The target was bacterial 3-hydroxyacyl-[acyl-carrier-protein] dehydratase FabZ.

Target sequence: MMDSVQIRKYLPHRYPFLLIDRVVELVEGDYILAYKNITINEEVFQGHFPNYPVFPGVMLIEAMAQACGVLGFKTMDKTPDDGSIYLFAGIDNVRFKRQVIPGDRVFFNCKKISDKRGIWKFECVATVDDQLVTSATIMCADRSI

Starting minibinder: LDELYKGYSDSQVKFLKSIFKKYGASEEQAEMFAALEMVGLPYGLESEASKKWVERFAKYKFN

The predicted pose of the binder on its target:
């Protein structure tokens, strides 16, 4: 289990775009289970939407990509301080089944499928109360600066 | 992604794509991220606050 201080060692993201609150389970080379609590006080809800707070779909995808980044760095035993970066390279097979709102705890279950030539592919599922809200295939590039 | 656009106007899609391209998205990225943003848009693009948030996200993601 990793708390927010430990997560910051593996992700360069900071407020307001660090989107993972906790890693519950991580098996290197295999999968990560992480979550974000969605709260009414988040910056995004000033604009998305003033009369109806809905967590944006782009942020759900971004959060799953960050979870994949944690798994990637942990699997490689590296951090951003090593001069490596873990870049969002693409997405495929995206489905949105349900809106995510304040009060929800969103779990991100991201499973590594392949890593070829510095491109890592993950099958990712986001759930609230054990029900699917979003799924996607996420690709990240492992690059050295 | 065509399924994500269902029920949204061409002007909303065009606006979102223009904002994403303003901050560096390719045409393909702009189309994809416009579709992803439209998931949450029953009410949103008409207010100044919503437009500001879209620009803030676009600057973070593509700039």
């Amino acid at each position: 289990m990793m708390d927010s201080v430990q997560i910051r060692k593996y992700l360069p993201h900071r407020y307001p775009f660090l989107l993972i609150d906790r890693v519950v389970e991580l098996v290197e080379g295999d999968y990560i289970l992480a979550y974000k609590n969605i709260t009414i006080n988040e910056e995004v809800f000033q604009g998305h939407f003033p009369n109806y707070p809905v967590f944006p779909g782009v942020m759900l995808i971004e959060a799953m990509a960050q979870a994949c980044g944690v798994l990637g760095f942990k699997t490689m035993d590296k951090t951003p301080d090593d001069g490596s970066i873990y870049l969002f390279a693409g997405i495929d097979n995206v489905r949105f089944k349900r809106q995510v709102i304040p009060g929800d705890r969103v779990f991100f279950n991201c499973k590594k499928i392949s890593d070829k030539r510095g491109i890592w592919k993950f099958e990712c599922v986001a759930t609230v109360d054990d029900q699917l809200v979003t799924s996607a295939t996420i690709m990240c590039a492992d690059r050295s600066i | 992604l065509d399924e994500l656009y269902k029920g949204y106007s061409d002007s909303q899609v065009k606006f979102l794509k223009s904002i994403f391209k303003k901050y560096g998205a390719s045409e393909e990225q702009a189309e994809m991220f416009a579709a992803l943003e439209m998931v949450g848009l029953p009410y949103g693009l008409e207010s100044e606050a919503s437009k500001k948030w879209v620009e803030r996200f676009a600057k973070y993601k593509f700039n």

All structures and binding outcomes below were predicted computationally rather than measured.

## Mutant 1: G40D/L41Y

Binder Gly40, in helix 2, grazed target His48, Phe49 and Val54, while Leu41 in the next loop rested against target Phe49. The mutant ranked higher and became the running best. Asp40 contacted target His48, Phe49 and Pro56 and hydrogen-bonded to the Gly57 backbone, whereas Tyr41 only brushed Phe49. The new bond probably helped, though neither swap was tested alone.

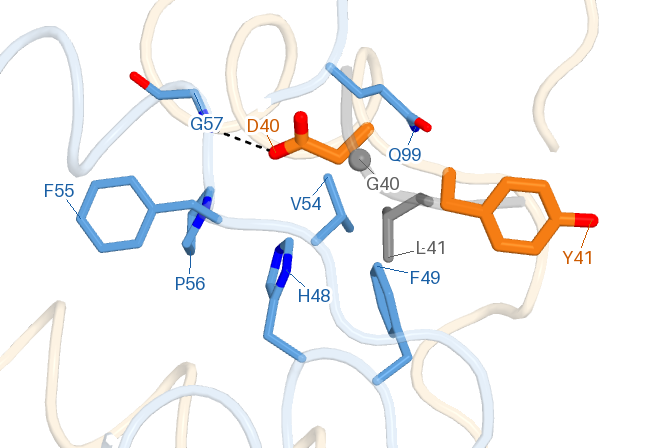
G40D/L41Y, with old side chains in gray, new ones in orange and target residues, including His48, Phe49 and Gly57, in blue. Each close-up shows one of several predicted models, with close polar atoms joined by dashes; only those that persist from model to model count as bonds in the text.

## Mutant 2: L36D

Binder Leu36, in helix 2, lay against target Val58, Val94 and Phe96. Predicted affinity fell with aspartate, and the binder could not be placed reliably. Burying a charge in this hydrophobic patch was probably costly.

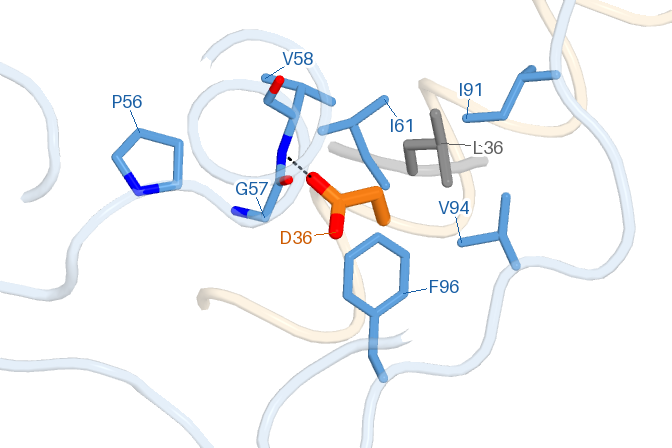
L36D beside target Val58, Val94 and Phe96.

## Mutant 3: E37I/W53F

Binder Glu37, in helix 2, hydrogen-bonded to target His48; Trp53, in helix 3, touched target Val44, His48, Pro56, Val58 and Met59. This pair ranked far higher and was carried forward. Ile37 met target Val58, and Phe53 kept Val44, Val58 and Met59. Binder Asp40 gained a backbone hydrogen bond to target His48, and binder Gln29 bonded to the target Phe88 backbone. Together, the nonpolar replacements may have seated both helices better around Val58.

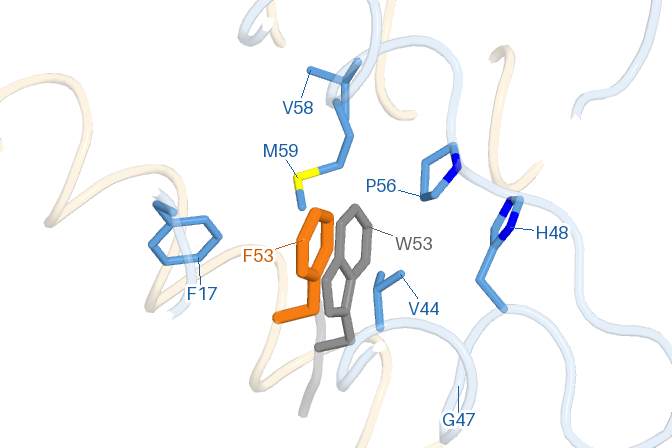
W53F among target Val44, His48, Val58 and Met59.

## Mutant 4: D40L

Binder Asp40 now touched target His48, Pro56 and Gly57, with hydrogen bonds to His48 and the Gly57 and Val58 backbone. Leucine was predicted to be strongly deleterious. It contacted target Gly57, Val58 and Phe96 but made none of those bonds, suggesting that this site needed an acceptor for backbone NH groups more than hydrophobic bulk.

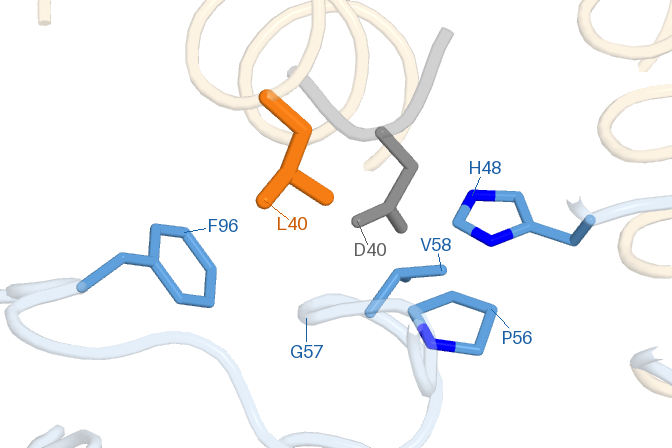
D40L near target Gly57, Val58 and Phe96.

## Mutant 5: Y60S/K61Y

In binder helix 3, Tyr60 touched target His13 and Phe17, while Lys61 lay against target Phe88 and formed a salt bridge with Glu62. Predicted affinity dropped sharply. Ser60 kept only Phe17, and Tyr61 touched Glu62 and Phe88 without the salt bridge. Lost aromatic surface and lost charge pairing could both have contributed.

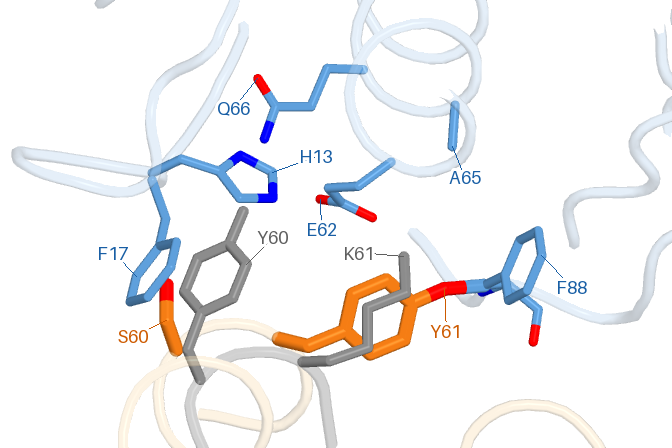
Y60S/K61Y with target His13, Phe17, Glu62 and Phe88.

## Mutant 6: F33I

Binder Phe33, in helix 2, spanned target Val58 and Phe88. The swap ranked lower than the running best. Ile33 reached only Phe88, so the shorter, branched side chain apparently could not cover both.

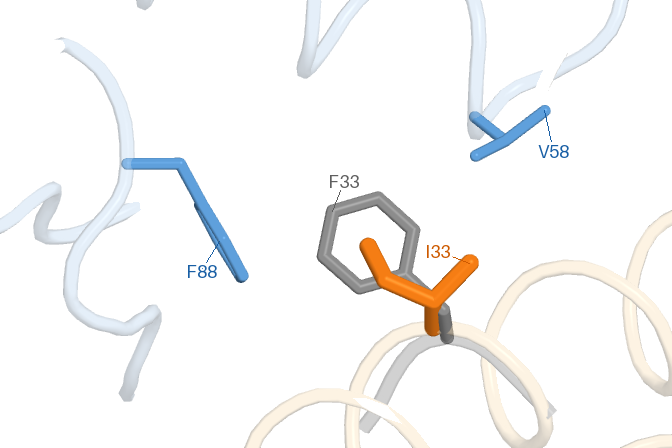
F33I beside target Val58 and Phe88.

## Mutant 7: D40S/F53H

Binder Asp40 was bonded to target His48, Gly57 and Val58, and Phe53 covered target Val44, Val58 and Met59. These swaps were expected to reduce affinity. Ser40 preserved the hydrogen bonds but lost the surrounding packing, while His53 exchanged target Val58 for Pro56. A looser fit at 40 or a polar ring on a nonpolar patch might explain the result.

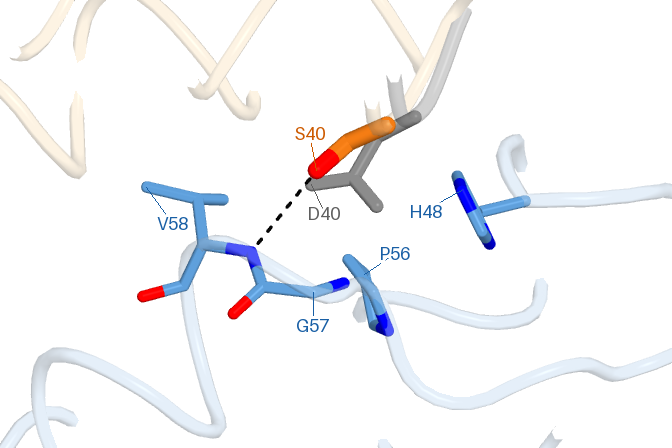
D40S with target His48, Pro56, Gly57 and Val58.

## Mutant 8: Q29W/D40I

Both original residues in binder helix 2 hydrogen-bonded to the target backbone, Gln29 at Phe88 and Asp40 at Gly57 and Val58. The mutant ranked far lower, and no dependable binding arrangement emerged. Isoleucine's side chain cannot accept hydrogen bonds, which probably mattered, although the bulky tryptophan may also have interfered.

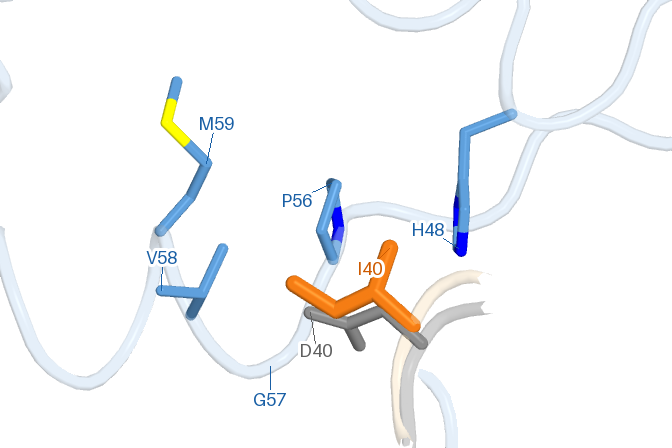
D40I laid onto the earlier design's pose, near target His48, Gly57 and Val58.

## Mutant 9: D40E/A49R

Binder Asp40 engaged target His48 and the Pro56 to Val58 stretch, while Ala49, in helix 3, touched target Gln46. Predicted affinity fell steeply. Glu40 kept the bonds to Gly57 and Val58 but lost His48, and Arg49 contacted target Pro50 instead. Binder Gln29 also lost its bond to target Phe88. Either longer side chain may have displaced the binder.

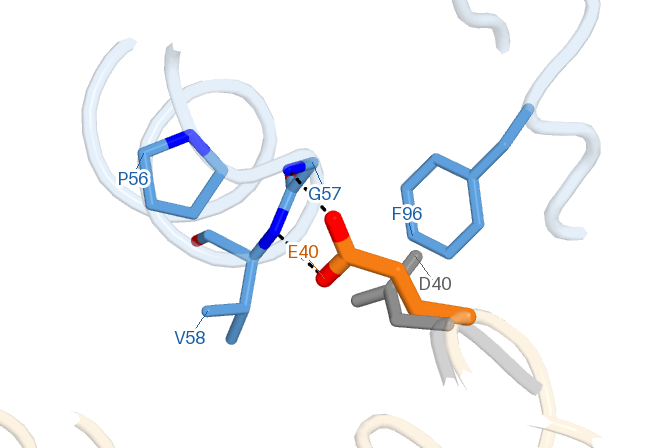
D40E near target Gly57, Val58 and Phe96, with the old binder laid onto the new pose.

## Mutant 10: Y8F/D40L

Binder Tyr8, in a loop, had no consistent target contact, whereas Asp40 held the target backbone at Gly57 and Val58. The combination was predicted to be highly deleterious, and its placement was uncertain. D40L had already done badly alone, so it was the likelier cause.

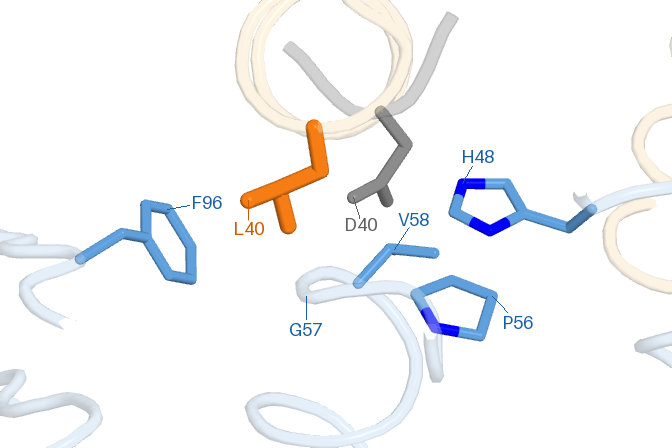
D40L with target His48, Gly57, Val58 and Phe96.

## Mutant 11: K14E

Binder Lys14 sat in helix 1 without a lasting target contact. Predicted affinity rose, making this mutant the running best. Glu14 also stayed clear of the target, though binder Lys61 gained contact with target Phe17. The contacts did not clearly explain the gain; altered overall charge or helix stability may have contributed.

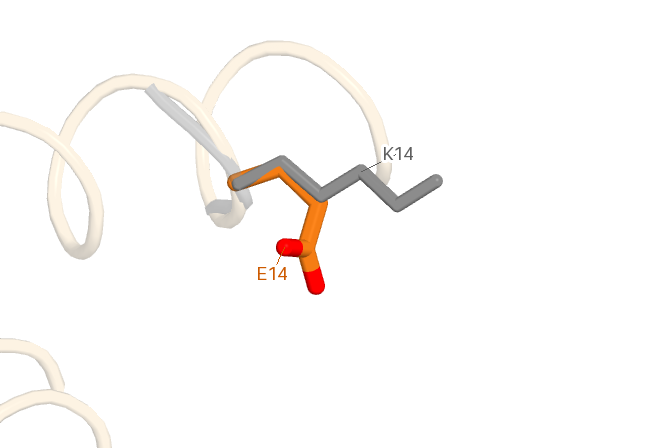
K14E, with no target residue close enough to be drawn.

## Mutant 12: I37V/F53W

Binder Ile37 and Phe53 shared target Val58, and Phe53 also touched target Val44 and Met59. The pair ranked far below the running best. Val37 lost steady contact with the target, while Trp53 kept the old partners and added Pro56. Valine may have been too short or tryptophan too bulky, but their effects could not be separated.

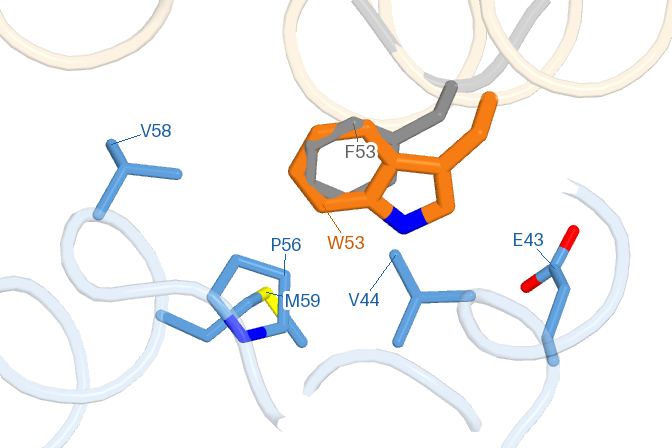
F53W among target Val44, Pro56, Val58 and Met59.

## Mutant 13: F57V/Y60F

In binder helix 3, Phe57 contacted target Phe17, Val58, Met59 and Glu62, and Tyr60 rested on target Pro16 and Phe17. The swaps were expected to reduce affinity greatly. Val57 only skimmed Phe17 and Val58, whereas Phe60 retained tyrosine's partners. A gap left at position 57 seemed the more likely cause.

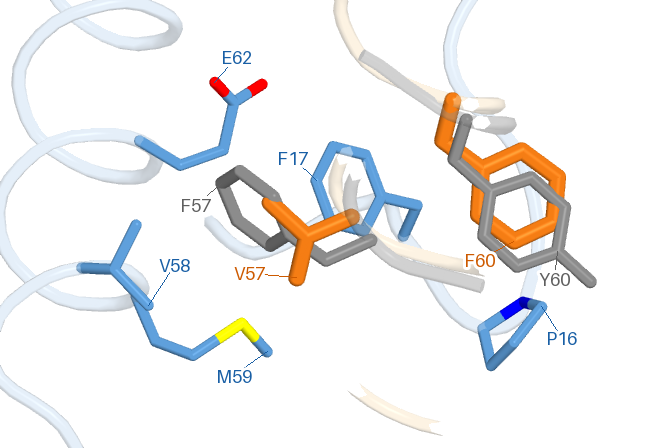
F57V/Y60F with target Pro16, Phe17, Val58 and Met59.

## Mutant 14: I37W

Binder Ile37 leaned on target Val58. With tryptophan there, the design ranked lower. Trp37 still touched Val58, but binder Phe53 lost that contact, and binder Tyr60 and Lys61 changed partners. The large ring may have nudged helix 3 out of place.

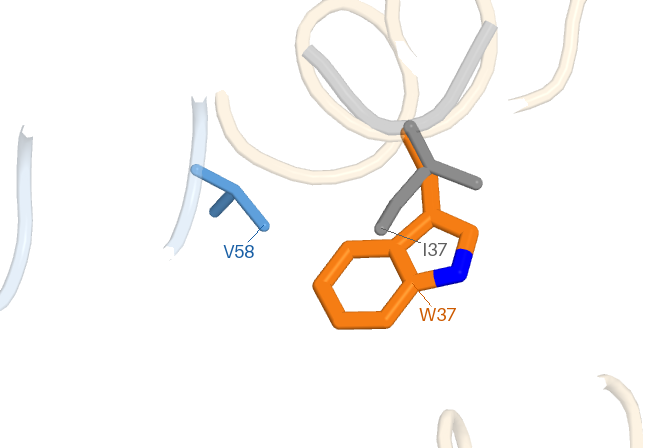
I37W beside target Val58.

## Mutant 15: S50A/K61Y

In binder helix 3, Ser50 grazed target Gly47, while Lys61 touched target Phe17 and Phe88 and paired with Glu62. A large fall in predicted affinity followed. Ala50 kept the marginal contact. Tyr61 gained a hydrogen bond to the Phe88 backbone but lost Phe17 and the salt bridge. As in mutant 5, removing the positive charge was a plausible cause, though K61Y was never tested alone.

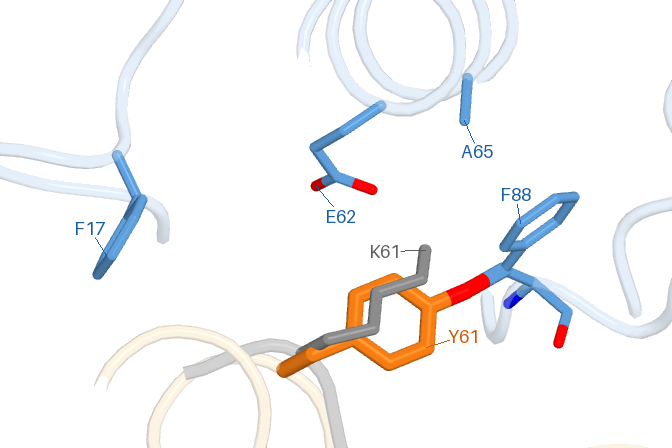
K61Y near target Phe17, Glu62 and Phe88.

## Mutant 16: L36M/K61R

Binder Leu36 nestled among target Val58, Ile61, Ile91 and Phe96, and binder Lys61 met target Phe17, Glu62 and Phe88. The pair was predicted to be deleterious. Met36 kept the same partners, and Arg61 retained the salt bridge and Phe88 but lost Phe17. Binder Ile37 also parted from target Val58. With hydrophobicity and charge preserved, side-chain shape probably mattered at one or both sites.

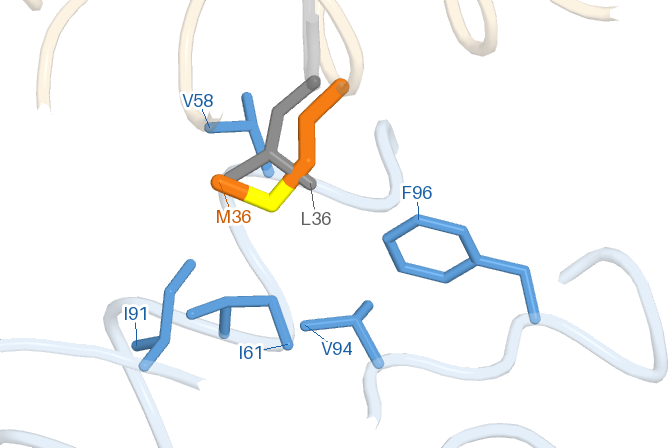
L36M among target Val58, Ile61, Ile91 and Phe96.

## Mutant 17: S50G/F57L

Binder Ser50 lay at the edge of target Gly47, while Phe57 fitted against target Phe17, Val58, Met59 and Glu62. This mutant ranked much lower and gave no trustworthy placement. Glycine may have destabilized helix 3, and leucine may have underfilled the space left by the ring.

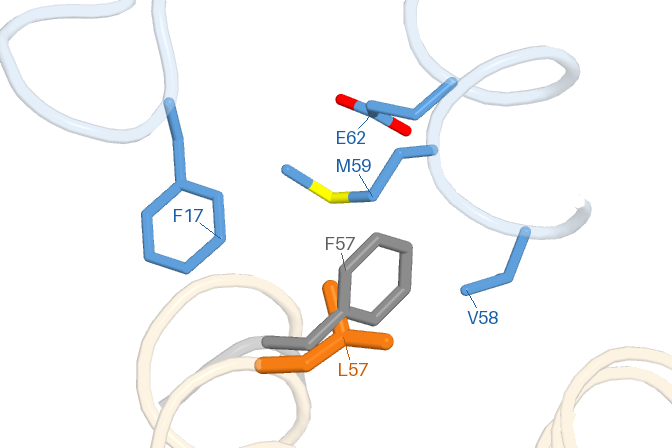
F57L with target Phe17, Val58, Met59 and Glu62.

## Mutant 18: F33L/Y41R

Binder Phe33 bridged target Val58 and Phe88, and the loop residue Tyr41 now rested on target His48. Predicted affinity fell by a wide margin. Leu33 scarcely reached Val58, Arg41 found no stable partner, and binder Asp40 lost its bonds to His48 and Val58. One or both rings may have helped hold helix 2 in position.

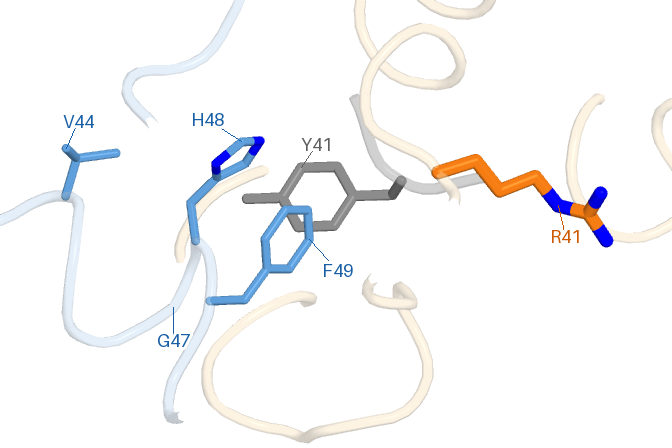
Y41R near target Gly47, His48 and Phe49.

## Final design

Mutant 11, carrying K14E/E37I/G40D/L41Y/W53F, was the overall best. It ranked far higher than the start, with a confidently predicted interface.

Final sequence: LDELYKGYSDSQVEFLKSIFKKYGASEEQAEMFAALIMVDYPYGLESEASKKFVERFAKYKFN

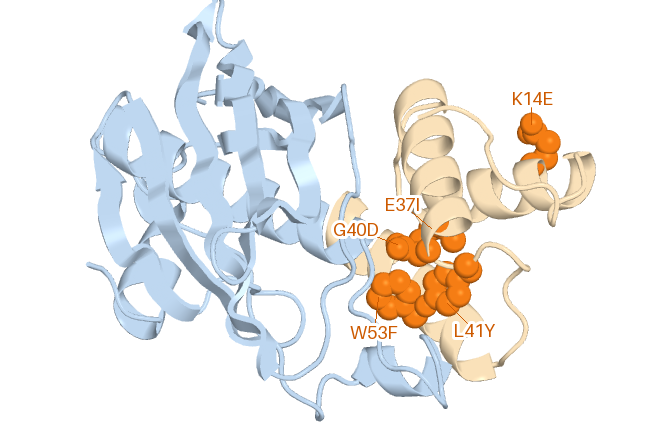
The final complex, with the target pale blue, the binder pale orange and side chains that differ from the start as orange spheres.

## What the predictions favored

The predictions favored a close hydrophobic fit around target Val58, supplied by binder Phe33, Leu36, Ile37, Phe53 and Phe57. Phenyl rings were preferred at 33, 53 and 57, and medium aliphatic side chains at 36 and 37. Beside this cluster, binder Asp40 offered a short hydrogen-bond acceptor to the target backbone at Gly57 and Val58. Binder Lys61 supplied a positive charge opposite target Glu62, while the rings of Tyr41 and Tyr60 covered target His48 and Phe17, respectively. Away from the interface, glutamate was preferred to lysine at binder position 14.

Single swaps argued against a negative charge at 36, a shorter branched residue at 33, a bulky ring at 37 and a hydrophobic side chain at 40. Paired swaps suggested, less directly, avoiding a smaller residue at 57, a larger or more polar ring at 53, and loss of the charge at 61.